Interviewer: How does a nanobody grip a site that mixes greasy helix side chains with polar loops? The target is a universal stress protein from Flavobacteriaceae.

Target: METKKVLIPTDFSVKSLELVRKTIEGSEKGALEIVLLHGVYLSNSITDLLFFSKTRMIKELQTDEFTEAINVLRNKYPIKLDSLHVDLITSKNKAYFMNYVEAARIDEIVVPQKDFLDFKKVKGFNTLPLFGACGIPCTYLDFEGQMEGTEMGKAQFANVFLTGIK

Starting nanobody: QVQLQESGGGLVQPGGSLRLSCAASGSVSSIILMGWYRQAPGKQREQVATINIDDRTEYADSVKGRFTISRDNAKNTVYLQMNSLKPEDTAVYYCNAVFWESHYRFSLSWGQGTQVTVSS

Structure prediction before any mutation:
């Protein structure tokens, strides 16, 4: 079974994990390795940088709800989802990002619709401008465009379904 | 691992100018920040100017408007242009780089330093 490594942006919201679910459901074959990417600003203080730990920062950014939702995804897709982990980038520099995606061996990048994610709520930066320039195939997810054709209230169907079941 | 070599120090009269250079070698693609620090006799080492890989700069208040930090990525070199030099700028100037030691943590390297003396 061919495994594809997919980079998906996150703002650490449970909503952002819908990008993961749609990517899995839309995949035709093979298992997926998913990297959930968040961008963070770092200070120019050498003291702050020496105390920096990527692992600690990721743990501090993850809420219990986000962690539980990841576990739900793993349980729901035990074969299709080969791995899922969170990673950080620390710069908007395009050369830095290109080196990152090459070293991580990213095969595909998912790009959500505008304003789907709120990077500032978690004190991050918007990573989306980096994705189009790096030469990696991008898959654009547009819930409005994907939902219109089914109208059973397309966006209405998704929202009513999610809010109504509780 | 990153190695740093400073150059460009010397003796200059008050009001004069100097340009310091810091050439980086080794694992230069892992560098996320470079900067200049200085240490005068009997004093603690202090930040002068820094520049990160996003070209965001920071300056000590004492040098703002007189010093400019810049970078030449093709040469992996950082420069400090020092204008309107004052006797209180007399110090050993050290280059510093912060780089990924591992996927998860940073480390740093220092140059050996270059003497700047501002004297009549």
């Amino acid at each position: 079974m061919e495994t594809k490594k997919v980079l998906i942006p996150t703002d650490f919201s449970v909503k952002s994990l819908e990008l993961v679910r749609k990517t899995i459901e839309g995949s035709e074959k093979g298992a997926l390795e998913i990297v959930l990417l968040h961008g963070v600003y770092l200070s120019n203080s050498i003291t702050d940088l020496l105390f920096f730990s990527k692992t600690r920062m990721i743990k501090e950014l993850q809420t219990d709800e986000f962690t539980e939702a990841i576990n739900v995804l793993r349980n729901k897709y035990p074969i299709k989802l080969d791995s899922l982990h969170v990673d950080l980038i620390t710069s908007k520099n395009k050369a830095y990002f290109m080196n990152y995606v090459e070293a991580a061996r990213i095969d595909e990048i998912v790009v959500p619709q505008k304003d789907f994610l709120d990077f500032k709520k978690v004190k991050g930066f918007n990573t989306l401008p980096l994705f189009g320039a790096c030469g990696i195939p991008c898959t654009y997810l547009d819930f409005e465009g994907q939902m219109e054709g089914t109208e059973m209230g397309k966006a209405q169907f998704a929202n009513v379904f999610l809010t109504g079941i509780k | 691992q990153v190695q740093l070599q400073e150059s460009g120090g010397g003796l200059v009269q008050p009001g004069g100018s100097l340009r310091l250079s810091c050439a980086a070698s080794g694992s230069v693609s892992s560098i996320i920040l470079m900067g200049w620090y200085r240490q005068a006799p009997g004093k603690q080492r202090e930040q002068v100017a820094t520049i990160n890989i996003d070209d965001r700069t920071e300056y000590a208040d004492s040098v703002k408007g007189r010093f400019t930090i810049s970078r030449d990525n093709a040469k992996n070199t950082v420069y400090l242009q020092m204008n309107s030099l004052k006797p209180e700028d007399t110090a050993v100037y050290y280059c510093n780089a912060v780089f990924w030691e591992s996927h998860y943590r940073f480390s740093l390297s220092w140059g050996q330093g270059t003497q700047v003396t501002v004297s009549s």

Designer: It must bury the hydrocarbon without stranding hydrogen-bonding groups. All structures and outcomes here are computed, not measured. Numbering is sequential along each chain, and residues are the binder's unless marked as the target's.

Interviewer: Leu33 packs against target Asn44 and Leu49, Thr50 hydrogen-bonds to target Asn44, and Tyr104 pairs backbones with target Lys54. Is p.Leu33Phe + p.Thr50Ala + p.Tyr104Phe predicted to be deleterious?

Designer: Yes, severely. No reliable pose emerges. Crowding at 33 or the lost Thr50 hydroxyl could be responsible.

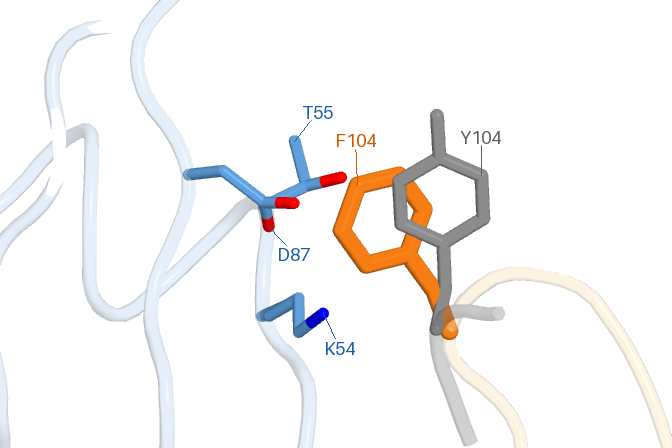
Position 104 in p.Tyr104Phe near target Lys54, Thr55 and Asp87, with the old side chain gray, the new orange and the target's residues blue. Dashes in these pictures mark polar contacts in a single prediction; only those that persist from model to model count as bonds in the text.

Interviewer: Phe106 rests against target Leu42, Leu49 and Phe52. Would p.Tyr104Thr + p.Phe106Leu likely compromise the hold?

Designer: Unlikely; the predicted hold stays about the same. Thr104 loses the backbone pairing, but Leu106 still covers target Leu49 and Phe52, perhaps enough for this greasy patch.

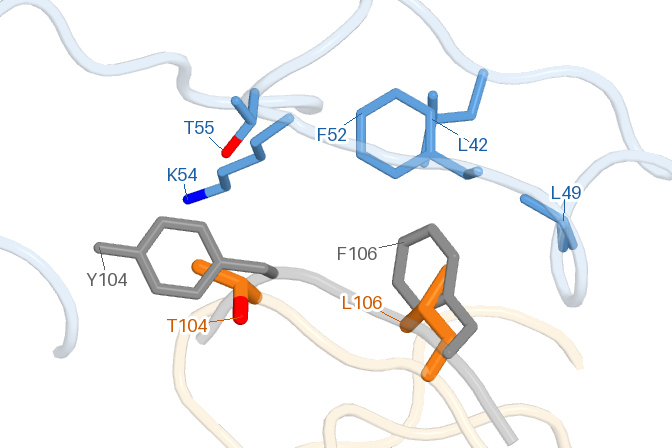
The changes p.Phe106Leu + p.Tyr104Thr with target Leu42, Leu49, Phe52, Lys54 and Thr55.

Interviewer: Arg105 only grazes target Phe52, and Ser107 target Leu50. How's modelled binding affected by p.Leu33Val + p.Arg105Ala + p.Ser107Lys?

Designer: Negatively. Val33 keeps both partners, but 105 and 107 lose touch, and His103 drops its side-chain bonds to target Lys54 and Asp87. The CDR3 loop may have shifted.

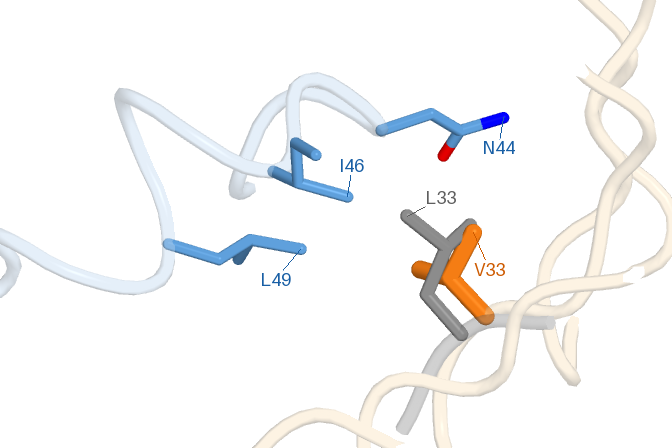
The change p.Leu33Val with target Asn44, Ile46 and Leu49.

Interviewer: Leu108 lies against target Ile46 and Leu50. Before I order p.Arg105Gln + p.Leu108Met, is it expected to hurt binding?

Designer: No, it's essentially neutral in the prediction. Gln105 still brushes target Phe52, while Met108 keeps only target Leu50. This edge seems to tolerate another flexible hydrophobic residue.

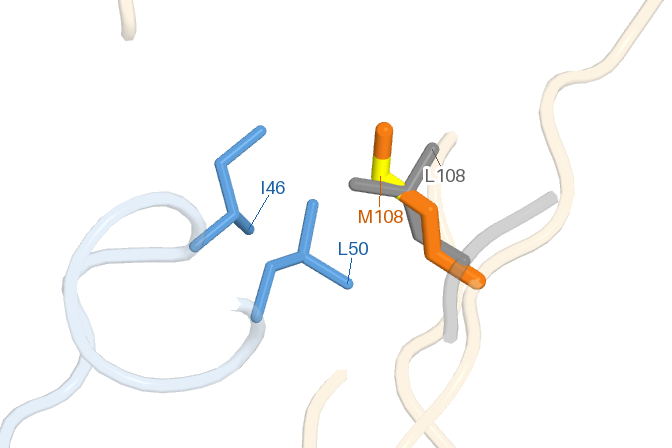
The change p.Leu108Met with target Ile46 and Leu50.

Interviewer: Leu33 and Phe106 share target Leu49. Up, down or flat: what's predicted for p.Leu33Arg + p.Tyr104Ser + p.Phe106Tyr?

Designer: Far down, with no dependable pose. Bringing a charge and a hydroxyl to a greasy patch may be costly, though the changes can't be separated.

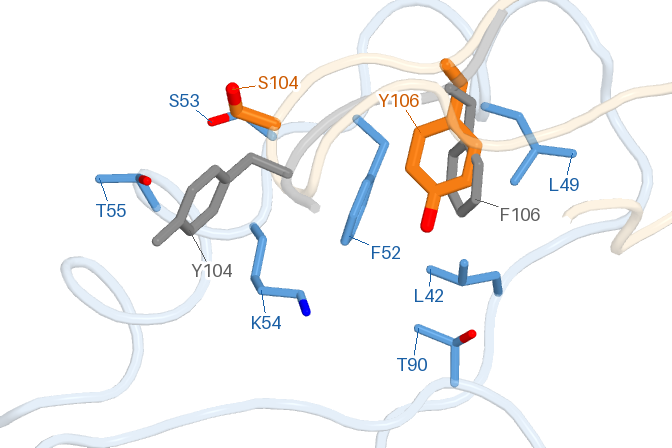
The changes p.Phe106Tyr + p.Tyr104Ser, laid onto the earlier pose, with target Leu42, Leu49, Phe52 and Lys54.

Interviewer: Ile51 hardly reaches target Asn44. Describe the predicted affinity after p.Ile51Phe + p.Tyr104His + p.Leu108Tyr.

Designer: It falls sharply. Phe51 stays marginal, His104 loses the backbone pairing, and Tyr108 and Val98 let go of target Ile46. The added bulk may unseat the hydrophobic face.

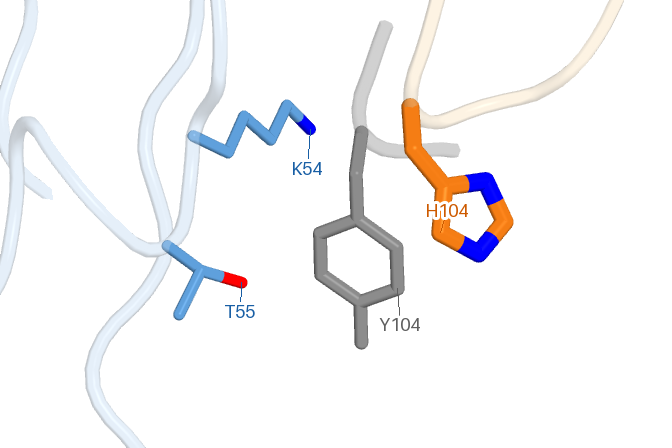
The change p.Tyr104His with target Lys54 and Thr55.

Interviewer: Arg56 hydrogen-bonds to target Asn44 and the target Leu42 backbone, and Glu58 leans on that asparagine. Is p.Leu33Ile + p.Arg56Ala + p.Glu58His predicted to be deleterious?

Designer: Yes. Ala56 and His58 make no lasting contact, Ile33 scarcely makes any, and Thr50 loses its bond. Target Asn44 is probably left short of partners.

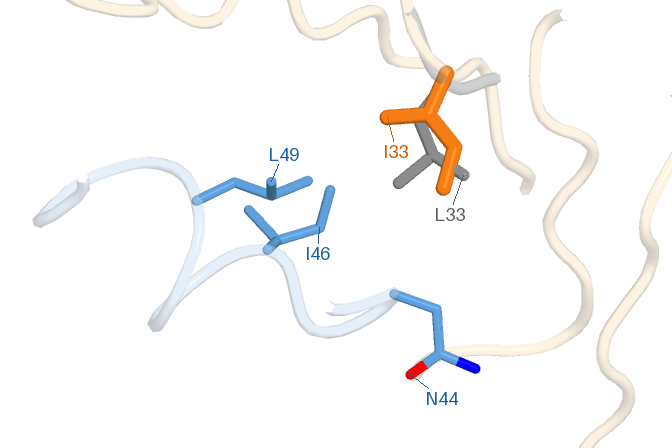
The change p.Leu33Ile with target Asn44, Ile46 and Leu49.

Interviewer: Asp54 hydrogen-bonds to target Ser91 and the target Asn93 backbone. Would p.Ile51Ser + p.Asp54Phe likely compromise the hold?

Designer: Yes, the modelled hold is much weaker. Phe54 finds target Tyr41, Thr90, Lys92 and Phe125, but a phenyl ring cannot replace those bonds. Ser51, still peripheral, may also weaken the nanobody's own packing.

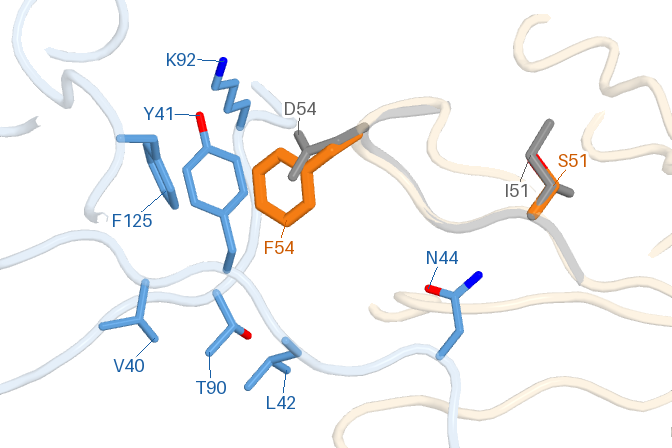
The changes p.Asp54Phe + p.Ile51Ser, with the old binder laid onto the new pose, near target Tyr41, Asn44, Thr90, Lys92 and Phe125.

Interviewer: Trp100 packs against target Phe52, Lys54 and Thr90. How's predicted binding affected by p.Arg56Gln + p.Trp100Tyr + p.Arg105Thr?

Designer: Negatively. Tyr100 bonds to target Tyr96 instead, Gln56 loses arginine's bonds, and Thr105 drifts out of contact. The smaller ring probably can't span what tryptophan does.

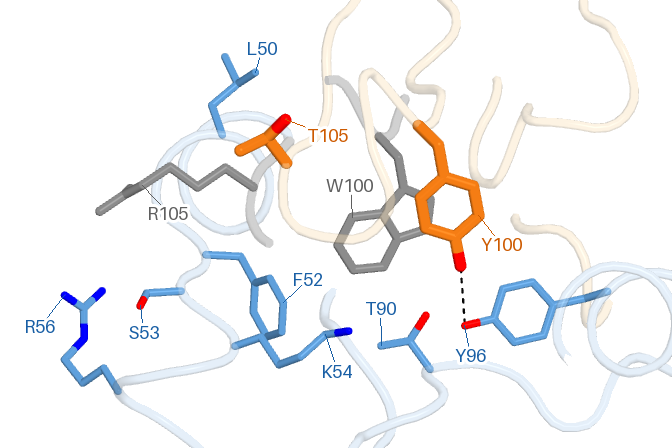
The changes p.Trp100Tyr + p.Arg105Thr with target Phe52, Lys54, Arg56, Thr90 and Tyr96.

Interviewer: Before I order p.Asp54Arg + p.Ser107Val, replacing the partner of target Ser91 and a residue skimming target Leu50, is it expected to hurt?

Designer: Yes, predicted binding suffers badly, and no pose is convincing. Arginine can't accept hydrogen bonds as aspartate does, and target Lys92 might repel it. Val107 may contribute too.

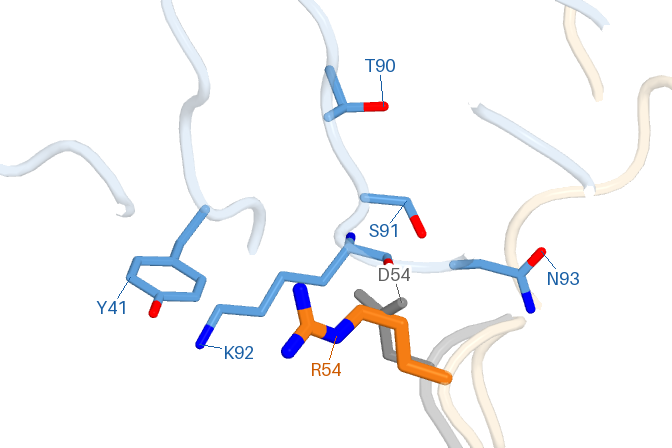
The change p.Asp54Arg, laid onto the earlier pose, with target Tyr41, Thr90, Ser91, Lys92 and Asn93.

Interviewer: Asn96 just brushes target Ile46, and Tyr104 still lies along target Lys54. Up, down or flat for p.Asn96Arg + p.Tyr104Asp?

Designer: Down, in the prediction. Asp104 gains bonds to target Ser53, Lys54 and Thr55. But Arg96 presses on target Ile46, while Tyr37, Leu33 and Thr50 lose contacts, so arginine may be disturbing that face.

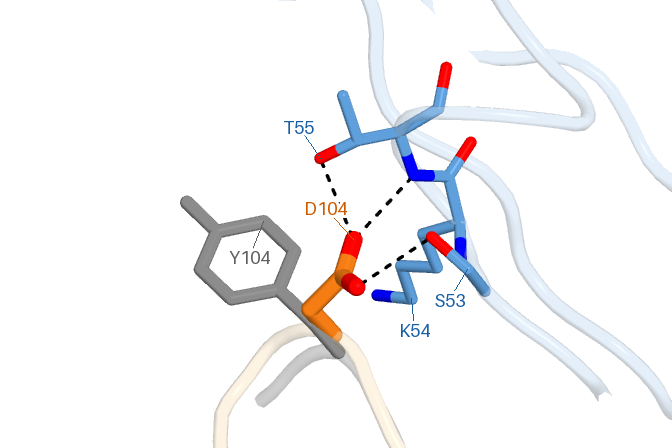
The change p.Tyr104Asp with target Ser53, Lys54 and Thr55.

Interviewer: With the same starting contacts at target Lys54 and Leu50, describe the predicted affinity after p.Tyr104Thr + p.Ser107Ala.

Designer: It rises, and this becomes the baseline. Thr104 keeps the backbone pairing this time, Ala107 remains marginal, and His103 loses its side-chain bonds. The contacts don't explain the gain.

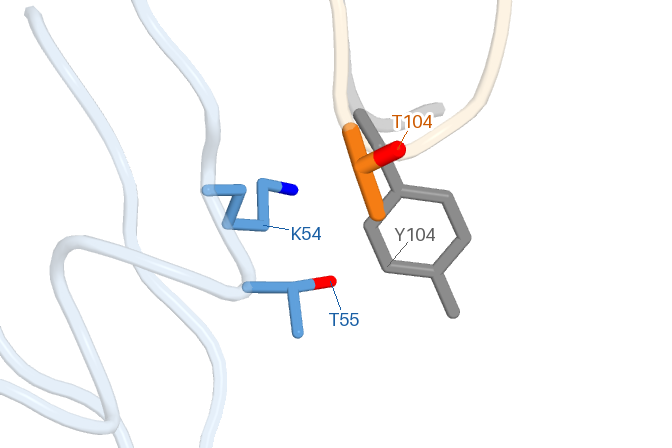
The change p.Tyr104Thr with target Lys54 and Thr55.

Interviewer: Leu33, Ile51 and Trp100 retain their original contacts. Is p.Leu33Ile + p.Ile51Val + p.Trp100His predicted to be deleterious?

Designer: Yes, strongly. Ile33 and Val51 touch what their predecessors do, but His100 only skims target Thr90 and Tyr96, and both backbone bonds to target Lys54 vanish. Tryptophan may brace the loop.

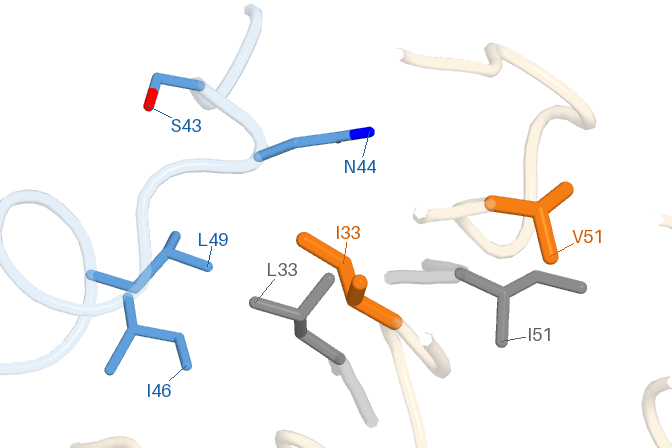
The changes p.Leu33Ile + p.Ile51Val with target Ser43, Asn44, Ile46 and Leu49.

Interviewer: Arg56 still bonds to target Leu42 and Asn44, and Thr104 to target Lys54. Would p.Arg56Asn + p.Thr104Asp likely compromise the hold?

Designer: Unlikely; the predicted hold tightens, and both changes join the baseline. Asn56 makes little contact, and Asn52 replaces Thr50 in bonding to target Asn44. Asp104 bonds to the target Ser53 and Thr55 side chains and the target Lys54 and Thr55 backbone. A carboxylate suits such donors, which probably outweighs the losses.

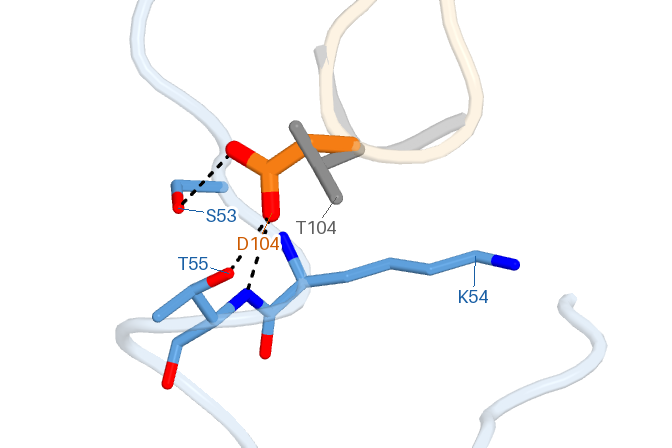
The change p.Thr104Asp with target Ser53, Lys54 and Thr55.

Interviewer: Ile32 touches target Leu49, Ile53 meets target Ser91, Asn93 and Tyr96, and Glu101 has no stable partner. How's modelled binding affected by p.Ile32Tyr + p.Ile53Leu + p.Glu101Ala?

Designer: Positively, so all three carry forward. Tyr32 spans target Leu42, Leu49 and Thr90, Leu53 keeps most of isoleucine's contacts, and Ala101 stays clear. Thr50 regains its bond, and Asp54 adds one to the target Lys92 backbone. The ring's wider coverage may help, though it isn't tested alone.

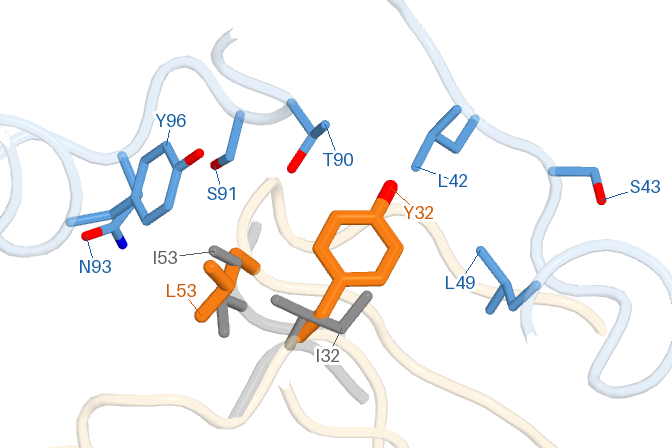
The changes p.Ile53Leu + p.Ile32Tyr with target Leu42, Leu49, Thr90, Ser91, Asn93 and Tyr96.

Interviewer: Which design comes out best?

Designer: The one carrying p.Ile32Tyr + p.Ile53Leu + p.Arg56Asn + p.Glu101Ala + p.Tyr104Asp + p.Ser107Ala. It has a confidently modelled interface and is predicted to bind far better than the start.

Its sequence: QVQLQESGGGLVQPGGSLRLSCAASGSVSSIYLMGWYRQAPGKQREQVATINLDDNTEYADSVKGRFTISRDNAKNTVYLQMNSLKPEDTAVYYCNAVFWASHDRFALSWGQGTQVTVSS

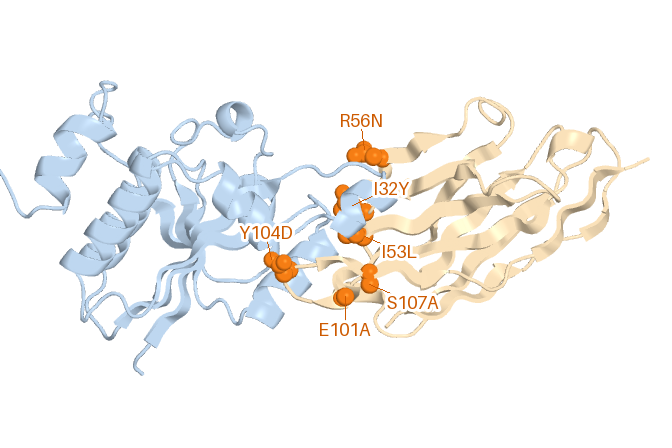
The final complex, target pale blue and binder pale orange, with side chains that differ from the start as orange spheres.

Interviewer: So what does this target want?

Designer: The predictions favor hydrophobic cover for target Leu42, Ile46, Leu49, Leu50 and Phe52, supplied by Tyr32, Leu33, Val98, Trp100, Phe106 and Leu108. Leucine at 106 and methionine at 108 seem tolerated. They also favor short polar partners: Thr50 and Asn52 for target Asn44, Asp54 for the target loop from Ser91 to Asn93, and Asp104 for target Ser53 to Thr55.

They disfavor replacing Leu33 or Asp54, shrinking Trp100, and putting arginine against the greasy patch. Because every design combines changes, each preference is an inference.